A minibinder for a deazaflavin-dependent nitroreductase

Let us begin with the surface that the binder covers. Our target is a deazaflavin-dependent nitroreductase from Actinomycetota, and the site runs from a greasy helix near its amino terminus, across exposed strands, to loops rich in charged side chains. The binder has 63 residues and meets this surface mainly with its third helix and the loop that follows.

Here is the target: MPSDLQLKIMNAGHRFLLAVSGGRIGNSIFGMPSLELTTIGRKSGTPRAVMLTAPVVDGDTIVVVASRGGDPTHPAWFLNLRDNPDVEVSLQKGPTRPMTAHVATAEERAELWPRVVASYKGYGDYQTKTSREIPLVLLTPRA

And here is the starting binder: QLLSEKSIEYIIYAAKALKKGDEKAAKKYLILLAKRGEFMLKFIAYNIADEYDLDIDFKKLLN

The predicted pose of the binder on its target:
């Protein structure tokens, strides 16, 4: 219902405000590193920005979660990078780096998901709210 | 507090515009919110724009 989506937006804004209030602004949210992800808009070709958390960082590989708070549909940033995997990332207000997005395979997801939930249990809760298998995206440096 | 009255107004106005399907007005208020310059306000503006798949080039507008 339209009112439900608008309430979800206000709830998402409230959730982000609590995260910022409870942690270091701009660097970490719920103890996870924050990042700015820039994707190419799949319809317009215009750069589109979003702020995410990175529940897993393995060397130069950053893992992000297309949870949309448990919404039944994928977030726009995920649809954008699925269409064009060339993205830019600023990790914890660091320098912007070109990166390549890779949607985790079922095997990769099975391995990573327990680590994602260990970083923030809310991701597990989001998965219970939807029949959509919440995707994981691996971001690696682009040469 | 992290939010000023003006920033709260922009969030409310953007939400009301989105409820009515008025994307032009929603973009206007999200841009105004992001231009206030604080990381938290950019976070909110970017993620609302992503949630509603709004076509805003924030990087160009915030330079």
């Amino acid at each position: 219902m339209p009112s439900d989506l608008q309430l979800k937006i206000m709830n998402a804004g409230h959730r982000f405000l609590l995260a910022v209030s409870g942690g270091r602004i701009g660097n970490s949210i719920f103890g996870m590193p924050s990042l700015e992800l820039t994707t190419i808009g799949r319809k317009s070709g215009t750069p589109r920005a979003v702020m995410l958390t990175a529940p897993v960082v393995d060397g130069d590989t950053i893992v992000v979660v297309a949870s949309r708070g448990g919404d039944p549909t994928h977030p726009a940033w995920f649809l954008n990078l699925r269409d064009n995997p060339d993205v830019e990332v600023s990790l914890q207000k660091g320098p912007t780096r070109p990166m390549t997005a890779h949607v985790a395979t079922a095997e990769e997801r099975a391995e990573l998901w327990p680590r994602v939930v260990a970083s923030y249990k809310g991701y597990g809760d989001y998965q219970t709210k939807t029949s959509r298998e919440i995707p994981l995206v691996l971001l690696t440096p682009r040469a | 507090q992290l939010l000023s009255e003006k920033s709260i107004e922009y969030i409310i106005y953007a939400a009301k515009a989105l409820k009515k399907g008025d994307e032009k007005a929603a973009k206007k208020y999200l841009i105004l919110l992001a231009k206030r310059g604080e990381f938290m306000l950019k976070f909110i503006a970017y993620n609302i724009a992503d949630e509603y798949d709004l076509d805003i080039d924030f990087k160009k507008l915030l330079n």

Every structure and outcome we discuss is a computed view of the interface, with no laboratory measurement behind it. Each design makes one swap in the current lead, the best binder so far, and is compared with it.

1. When F43V is introduced into the starting binder, predicted binding is greatly weakened. Phe43, on the binder's third helix, rests against the target's Met51, and with valine there the binder finds no reliable placement. A short, branched side chain probably cannot fill the space that the ring occupies. We keep phenylalanine.

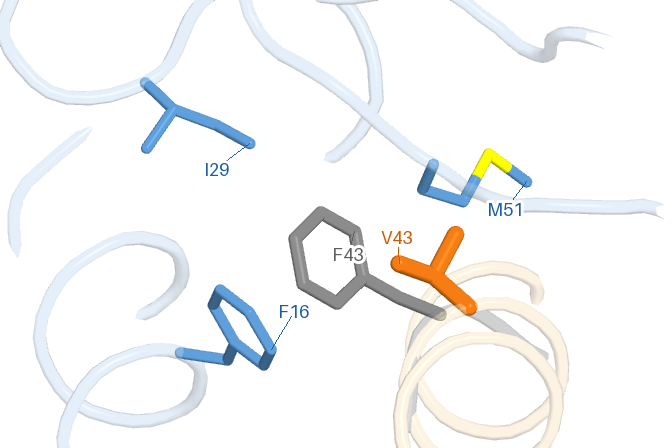
F43V is overlaid on the earlier pose, with the old side chain in gray, the new one in orange, and target residues Phe16, Ile29 and Met51 in blue. These views use one predicted model apiece and draw its polar contacts as dashes; the discussion ignores those that don't recur across predictions.

2. The D50N design's predicted engagement with the target fades sharply. The binder's Asp50 lies against target Val50, Ala76 and Trp77 and hydrogen bonds to the backbone of Trp77. Asparagine has nearly the same shape, yet gives no trustworthy complex. This suggests that the site needs the charged carboxylate, a strong acceptor for backbone NH groups, and aspartate stays.

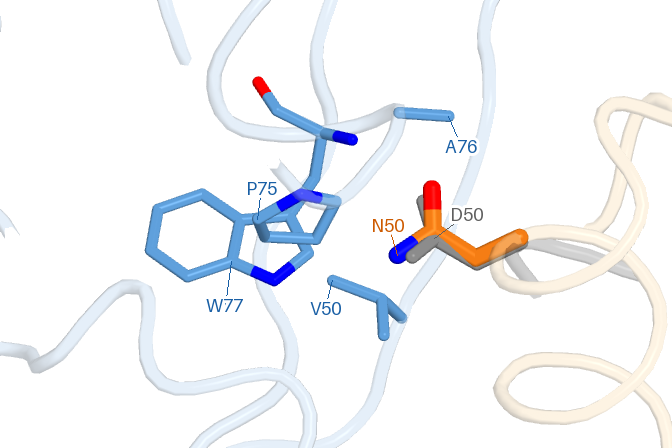
D50N is overlaid on the earlier pose beside target Val50, Pro75, Ala76 and Trp77.

3. It seems that D55L, placed in the current lead, is very unfavorable to modelled binding. Asp55, in the binder's loop, hydrogen bonds to target Ser44, whereas the leucine version has no dependable docking position. The trouble may go beyond that bond, since a greasy group replaces an acid beside a polar, positively charged stretch of the target. We set the swap aside.

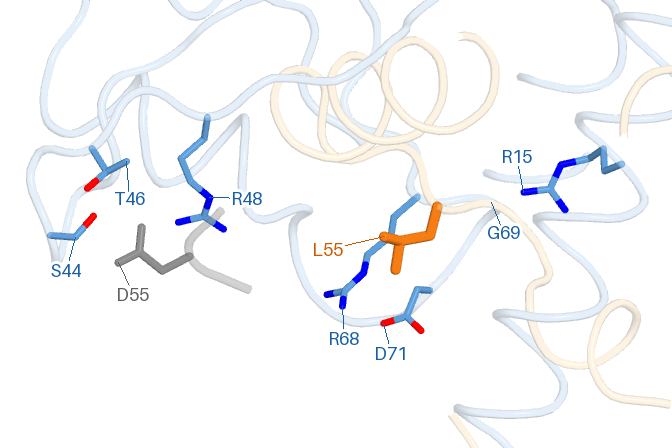
D55L is overlaid on the earlier pose near target Ser44, Thr46, Arg48 and Arg68.

4. When E51Y enters the current lead, predicted binding improves. Glu51, on the binder's third helix, forms a salt bridge with target Arg68 but also sits close to the negative charge of target Asp71. Tyrosine keeps the backbone hydrogen bond to Arg68, lies against both residues and hydrogen bonds to Asp71. Trading repulsion for a hydrogen bond plausibly outweighs the lost salt bridge. This design becomes the current lead.

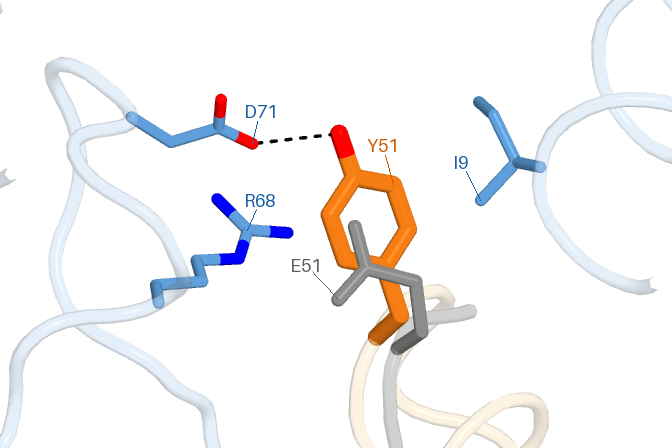
E51Y is shown with target Ile9, Arg68 and Asp71.

5. The D57Y design's engagement is expected to fall steeply. Asp57 in the binder's loop touches target Pro47, and tyrosine reaches target Thr38 as well. The binder shifts, however: its Phe39 gains target Arg24, Ile29 and Ser34, while its Tyr51 no longer rests against target Asp71. Perhaps the large ring fits only by displacing the rest of the interface. We keep aspartate.

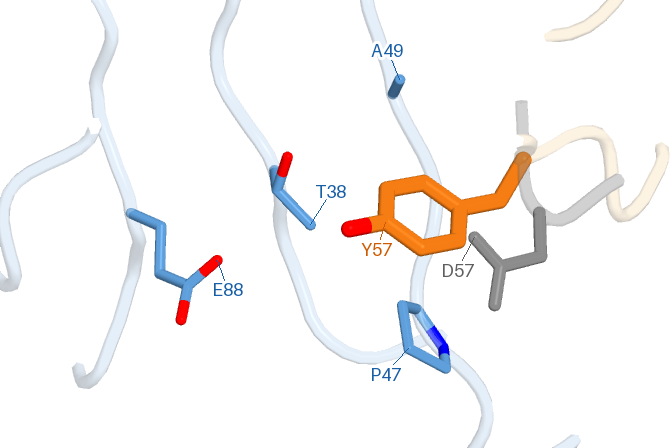
D57Y is shown near target Thr38, Pro47, Ala49 and Glu88, with the old binder laid onto the new pose.

6. It seems that D57V is inconsequential for predicted binding. Valine touches target Pro47 just as aspartate does, so a compact side chain appears sufficient here, even without a charge. The binder's Phe39 gains the same contacts as in the previous design, which suggests that they do not account for that design's decline. The current lead is unchanged.

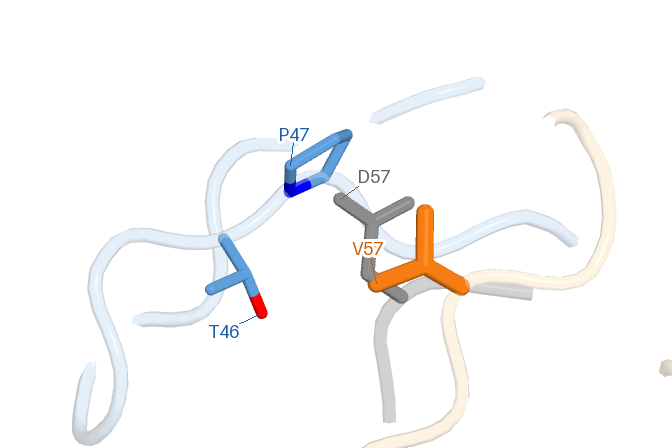
D57V is shown beside target Thr46 and Pro47.

7. With L41A in the current lead, computed binding improves. Neither leucine nor alanine at this third-helix position makes lasting contact with the target. The gains appear elsewhere: binder Lys42 forms a salt bridge with target Glu36 and leans on target Met51, and binder Asp50 adds a hydrogen bond to the backbone of target Ala76. A smaller side chain may let the helix settle differently. We carry L41A forward with E51Y.

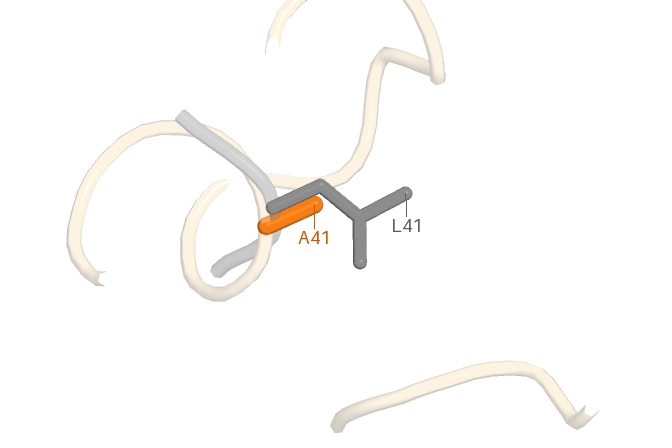
L41A is shown with no target residue close enough to be drawn.

8. The F39L design's modelled engagement fades. In the current lead, binder Phe39 spreads over target Ile25, Gly26, Ile29 and Met51. Leucine gives up that patch and touches target Lys93 instead. Both side chains are hydrophobic, so the broad, flat ring is probably what matters, and we retain it.

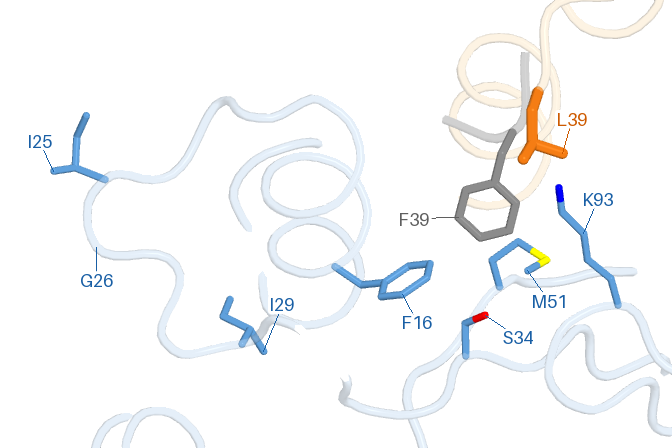
F39L is shown with target Ile25, Gly26, Ile29, Met51 and Lys93.

9. M40I, placed in the current lead, appears to make little difference to predicted binding. Binder Met40 touches Leu17 on the target's helix, and isoleucine extends that contact to the neighboring Phe16 and Val20. Binder Lys16 also reaches target Gln6, but binder Asp50 loses its bond to the backbone of target Ala76. The gains and the loss may cancel, and methionine stays.

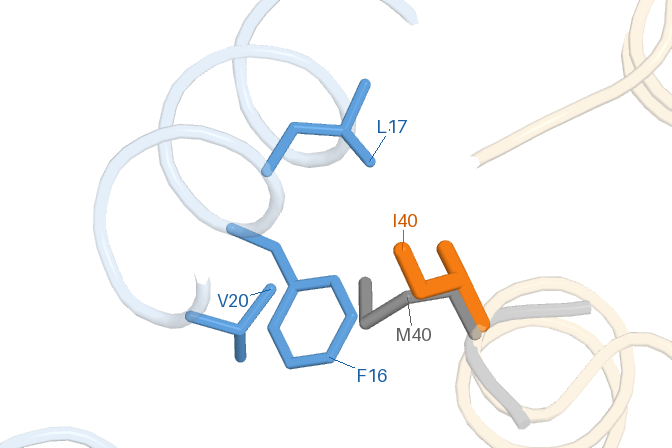
M40I is shown against target Phe16, Leu17 and Val20.

10. When D57V is introduced again, now alongside L41A, predicted binding is essentially unchanged. Valine still meets target Pro47. The binder moves, bringing its first-helix Ile8 onto target Pro2 and its Ile12 onto target Gln6 and Met10, while its Asp55 loses the hydrogen bond to target Ser44. That bond therefore seems dispensable, at least when other contacts form. We do not adopt the swap.

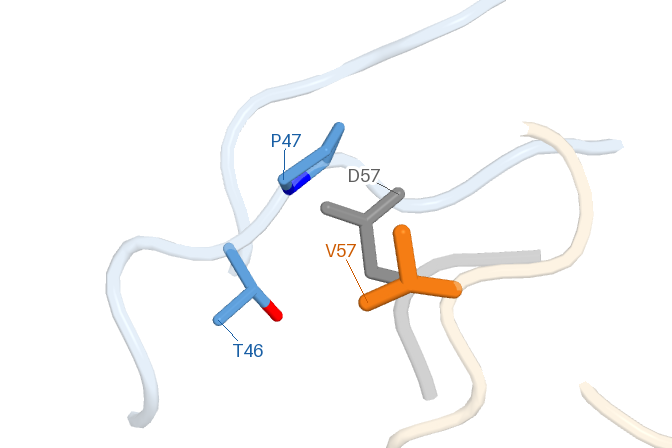
D57V is shown next to target Thr46 and Pro47.

11. The K59H design's engagement is predicted to hold steady. Lys59, on the binder's fourth helix, lies against target Thr38 and forms a salt bridge with target Glu88. Histidine stays against Thr38 and exchanges the bridge for hydrogen bonds to target Glu36 and Thr38. Meanwhile, binder Lys42 leaves target Met51, and binder Asp50 loses its bond to target Ala76. The new polar contacts may roughly compensate, and lysine remains.

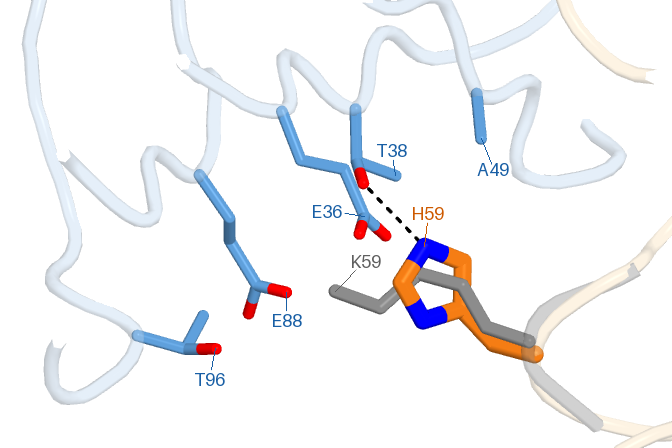
K59H is shown with target Glu36, Thr38 and Glu88.

12. It seems that Y46D is highly unfavorable to computed binding. Tyr46, in the middle of the binder's third helix, covers Glu36, Ala49, Val50 and Met51 on the target's strands. With aspartate, no convincing arrangement emerges. The swap removes a wide packing surface and would put a negative charge near Glu36, and either could contribute. We keep tyrosine.

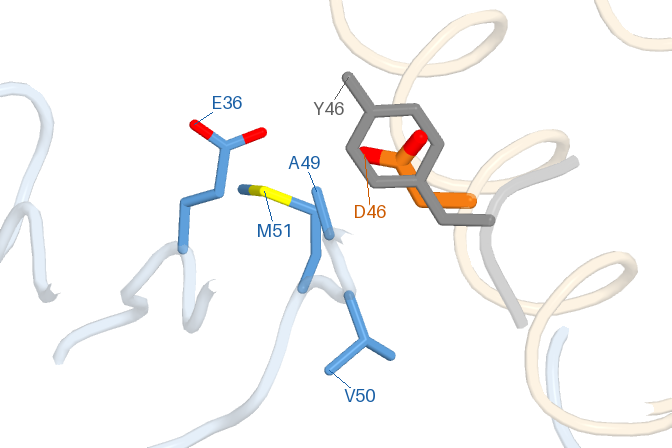
Y46D is shown with target Glu36, Ala49, Val50 and Met51.

13. When L3I goes into the current lead, predicted binding improves. Leu3, in the binder's opening loop, only grazes target Leu17, and isoleucine only grazes target Leu18, so the local contacts explain little. But the binder repositions, setting its Ile12 against target Gln6 and Met10 and its Lys16 against target Ile9. The benefit may come through this closer approach of the first helix. L3I joins L41A and E51Y in the current lead.

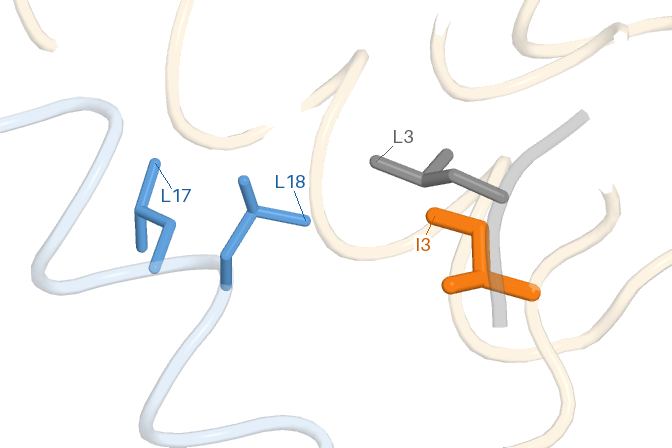
L3I is shown near target Leu17 and Leu18.

14. The D57L design's engagement is expected to weaken. Leucine contacts target Thr46 in place of Pro47. Binder Asp55 loses its bond to target Ser44, although binder Phe43 gains target Leu52. Recall that valine is tolerated here and tyrosine is very costly: the likely limit is size, more than greasiness. Aspartate stays.

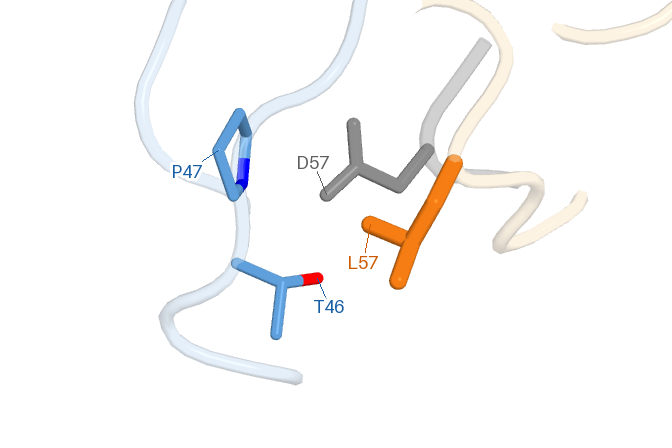
D57L is shown beside target Thr46 and Pro47.

15. K59E appears strongly unfavorable to predicted binding. The binder loses its contact with target Thr38, and its salt bridge with target Glu88 becomes an encounter between negative charges. Since histidine gives up that bridge at little cost, repulsion with no compensating bonds is the likelier explanation. We keep lysine.

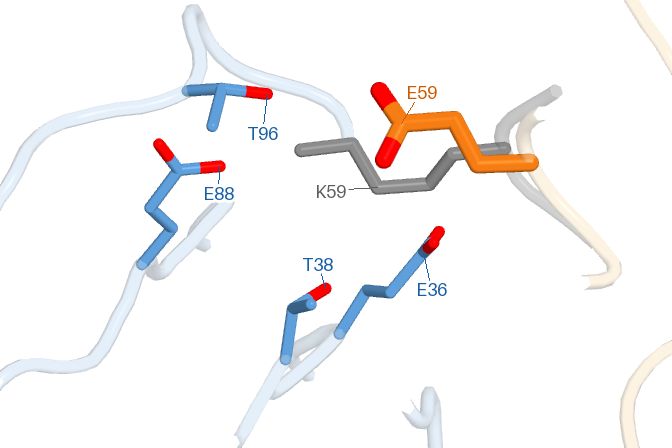
K59E is shown with target Glu36, Thr38, Glu88 and Thr96.

16. When I8L is introduced, modelled binding stays about the same. Ile8, on the binder's first helix, touches target Met1 and Pro2, while leucine keeps only Pro2. Contact with the very tip of the target chain probably contributes little. The current lead stands.

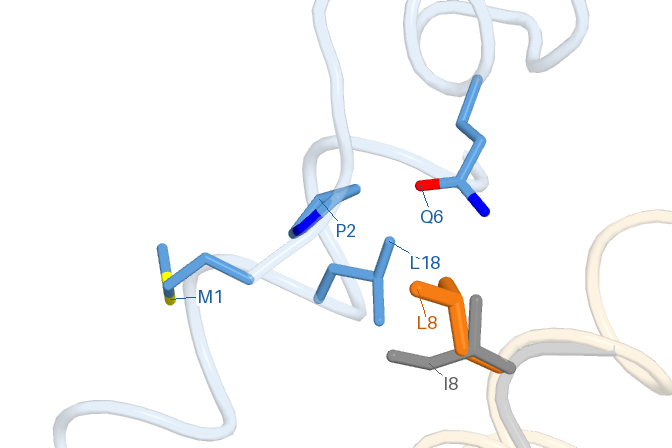
I8L is shown with target Met1, Pro2, Gln6 and Leu18.

17. The D50K design's predicted engagement drops sharply. In the current lead, binder Asp50 nestles against target Val50, Ala76 and Trp77, hydrogen bonding to the backbones of Ala76 and Trp77. Lysine is longer, positive and unable to accept such bonds, and it leaves the binder without a credible placement. Together with the asparagine result, this points to a need for the carboxylate, which we retain.

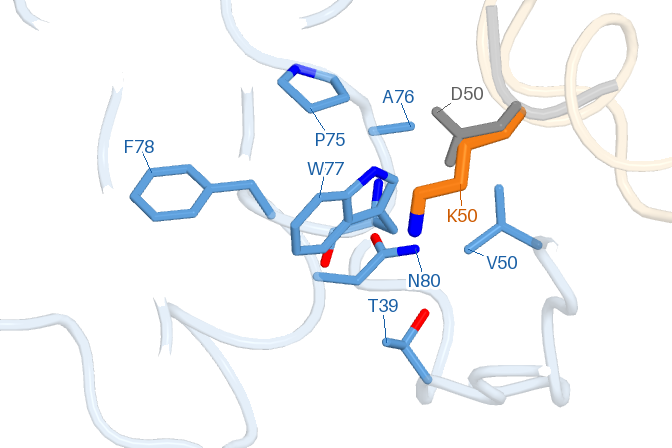
D50K is overlaid on the earlier pose near target Val50, Ala76, Trp77 and Phe78.

The best design overall is therefore number 13, carrying L3I+L41A+E51Y. It is predicted to bind far better than the starting binder, and its interface is modelled with confidence.

Here is its sequence: QLISEKSIEYIIYAAKALKKGDEKAAKKYLILLAKRGEFMAKFIAYNIADYYDLDIDFKKLLN

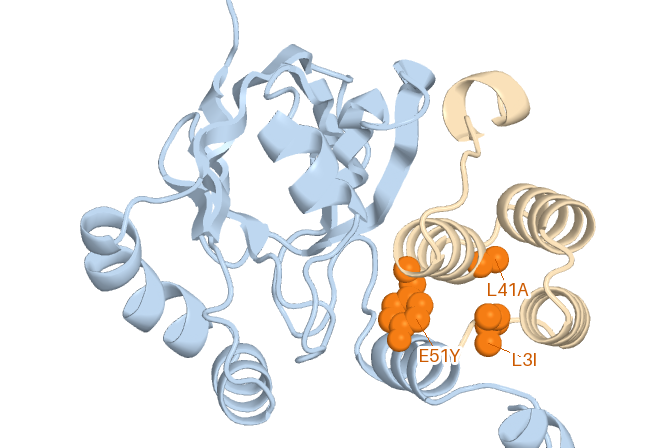
The whole final complex is shown with the target in pale blue, the binder in pale orange, and the side chains that differ from the start as orange spheres.

So what does this target want from a binder? The predictions favor a third helix that presents aromatic rings at Phe39, Phe43 and Tyr46, all gathered around target Met51. They favor aspartate at binder position 50, facing the backbone of target Ala76 and Trp77, and tyrosine over glutamate at position 51, beside target Arg68 and Asp71. Further along the binder, they prefer aspartate to leucine at 55, a compact residue such as aspartate or valine at 57, and lysine or histidine at 59.

Alanine at binder position 41 and isoleucine at 3 seem to help indirectly, while positions 8 and 40 tolerate the similar hydrophobic residues tried there. The predictions argue against shrinking the aromatic side chains, neutralizing or reversing the charge at 50, adding bulk at 57, and pointing an acid at target Glu88.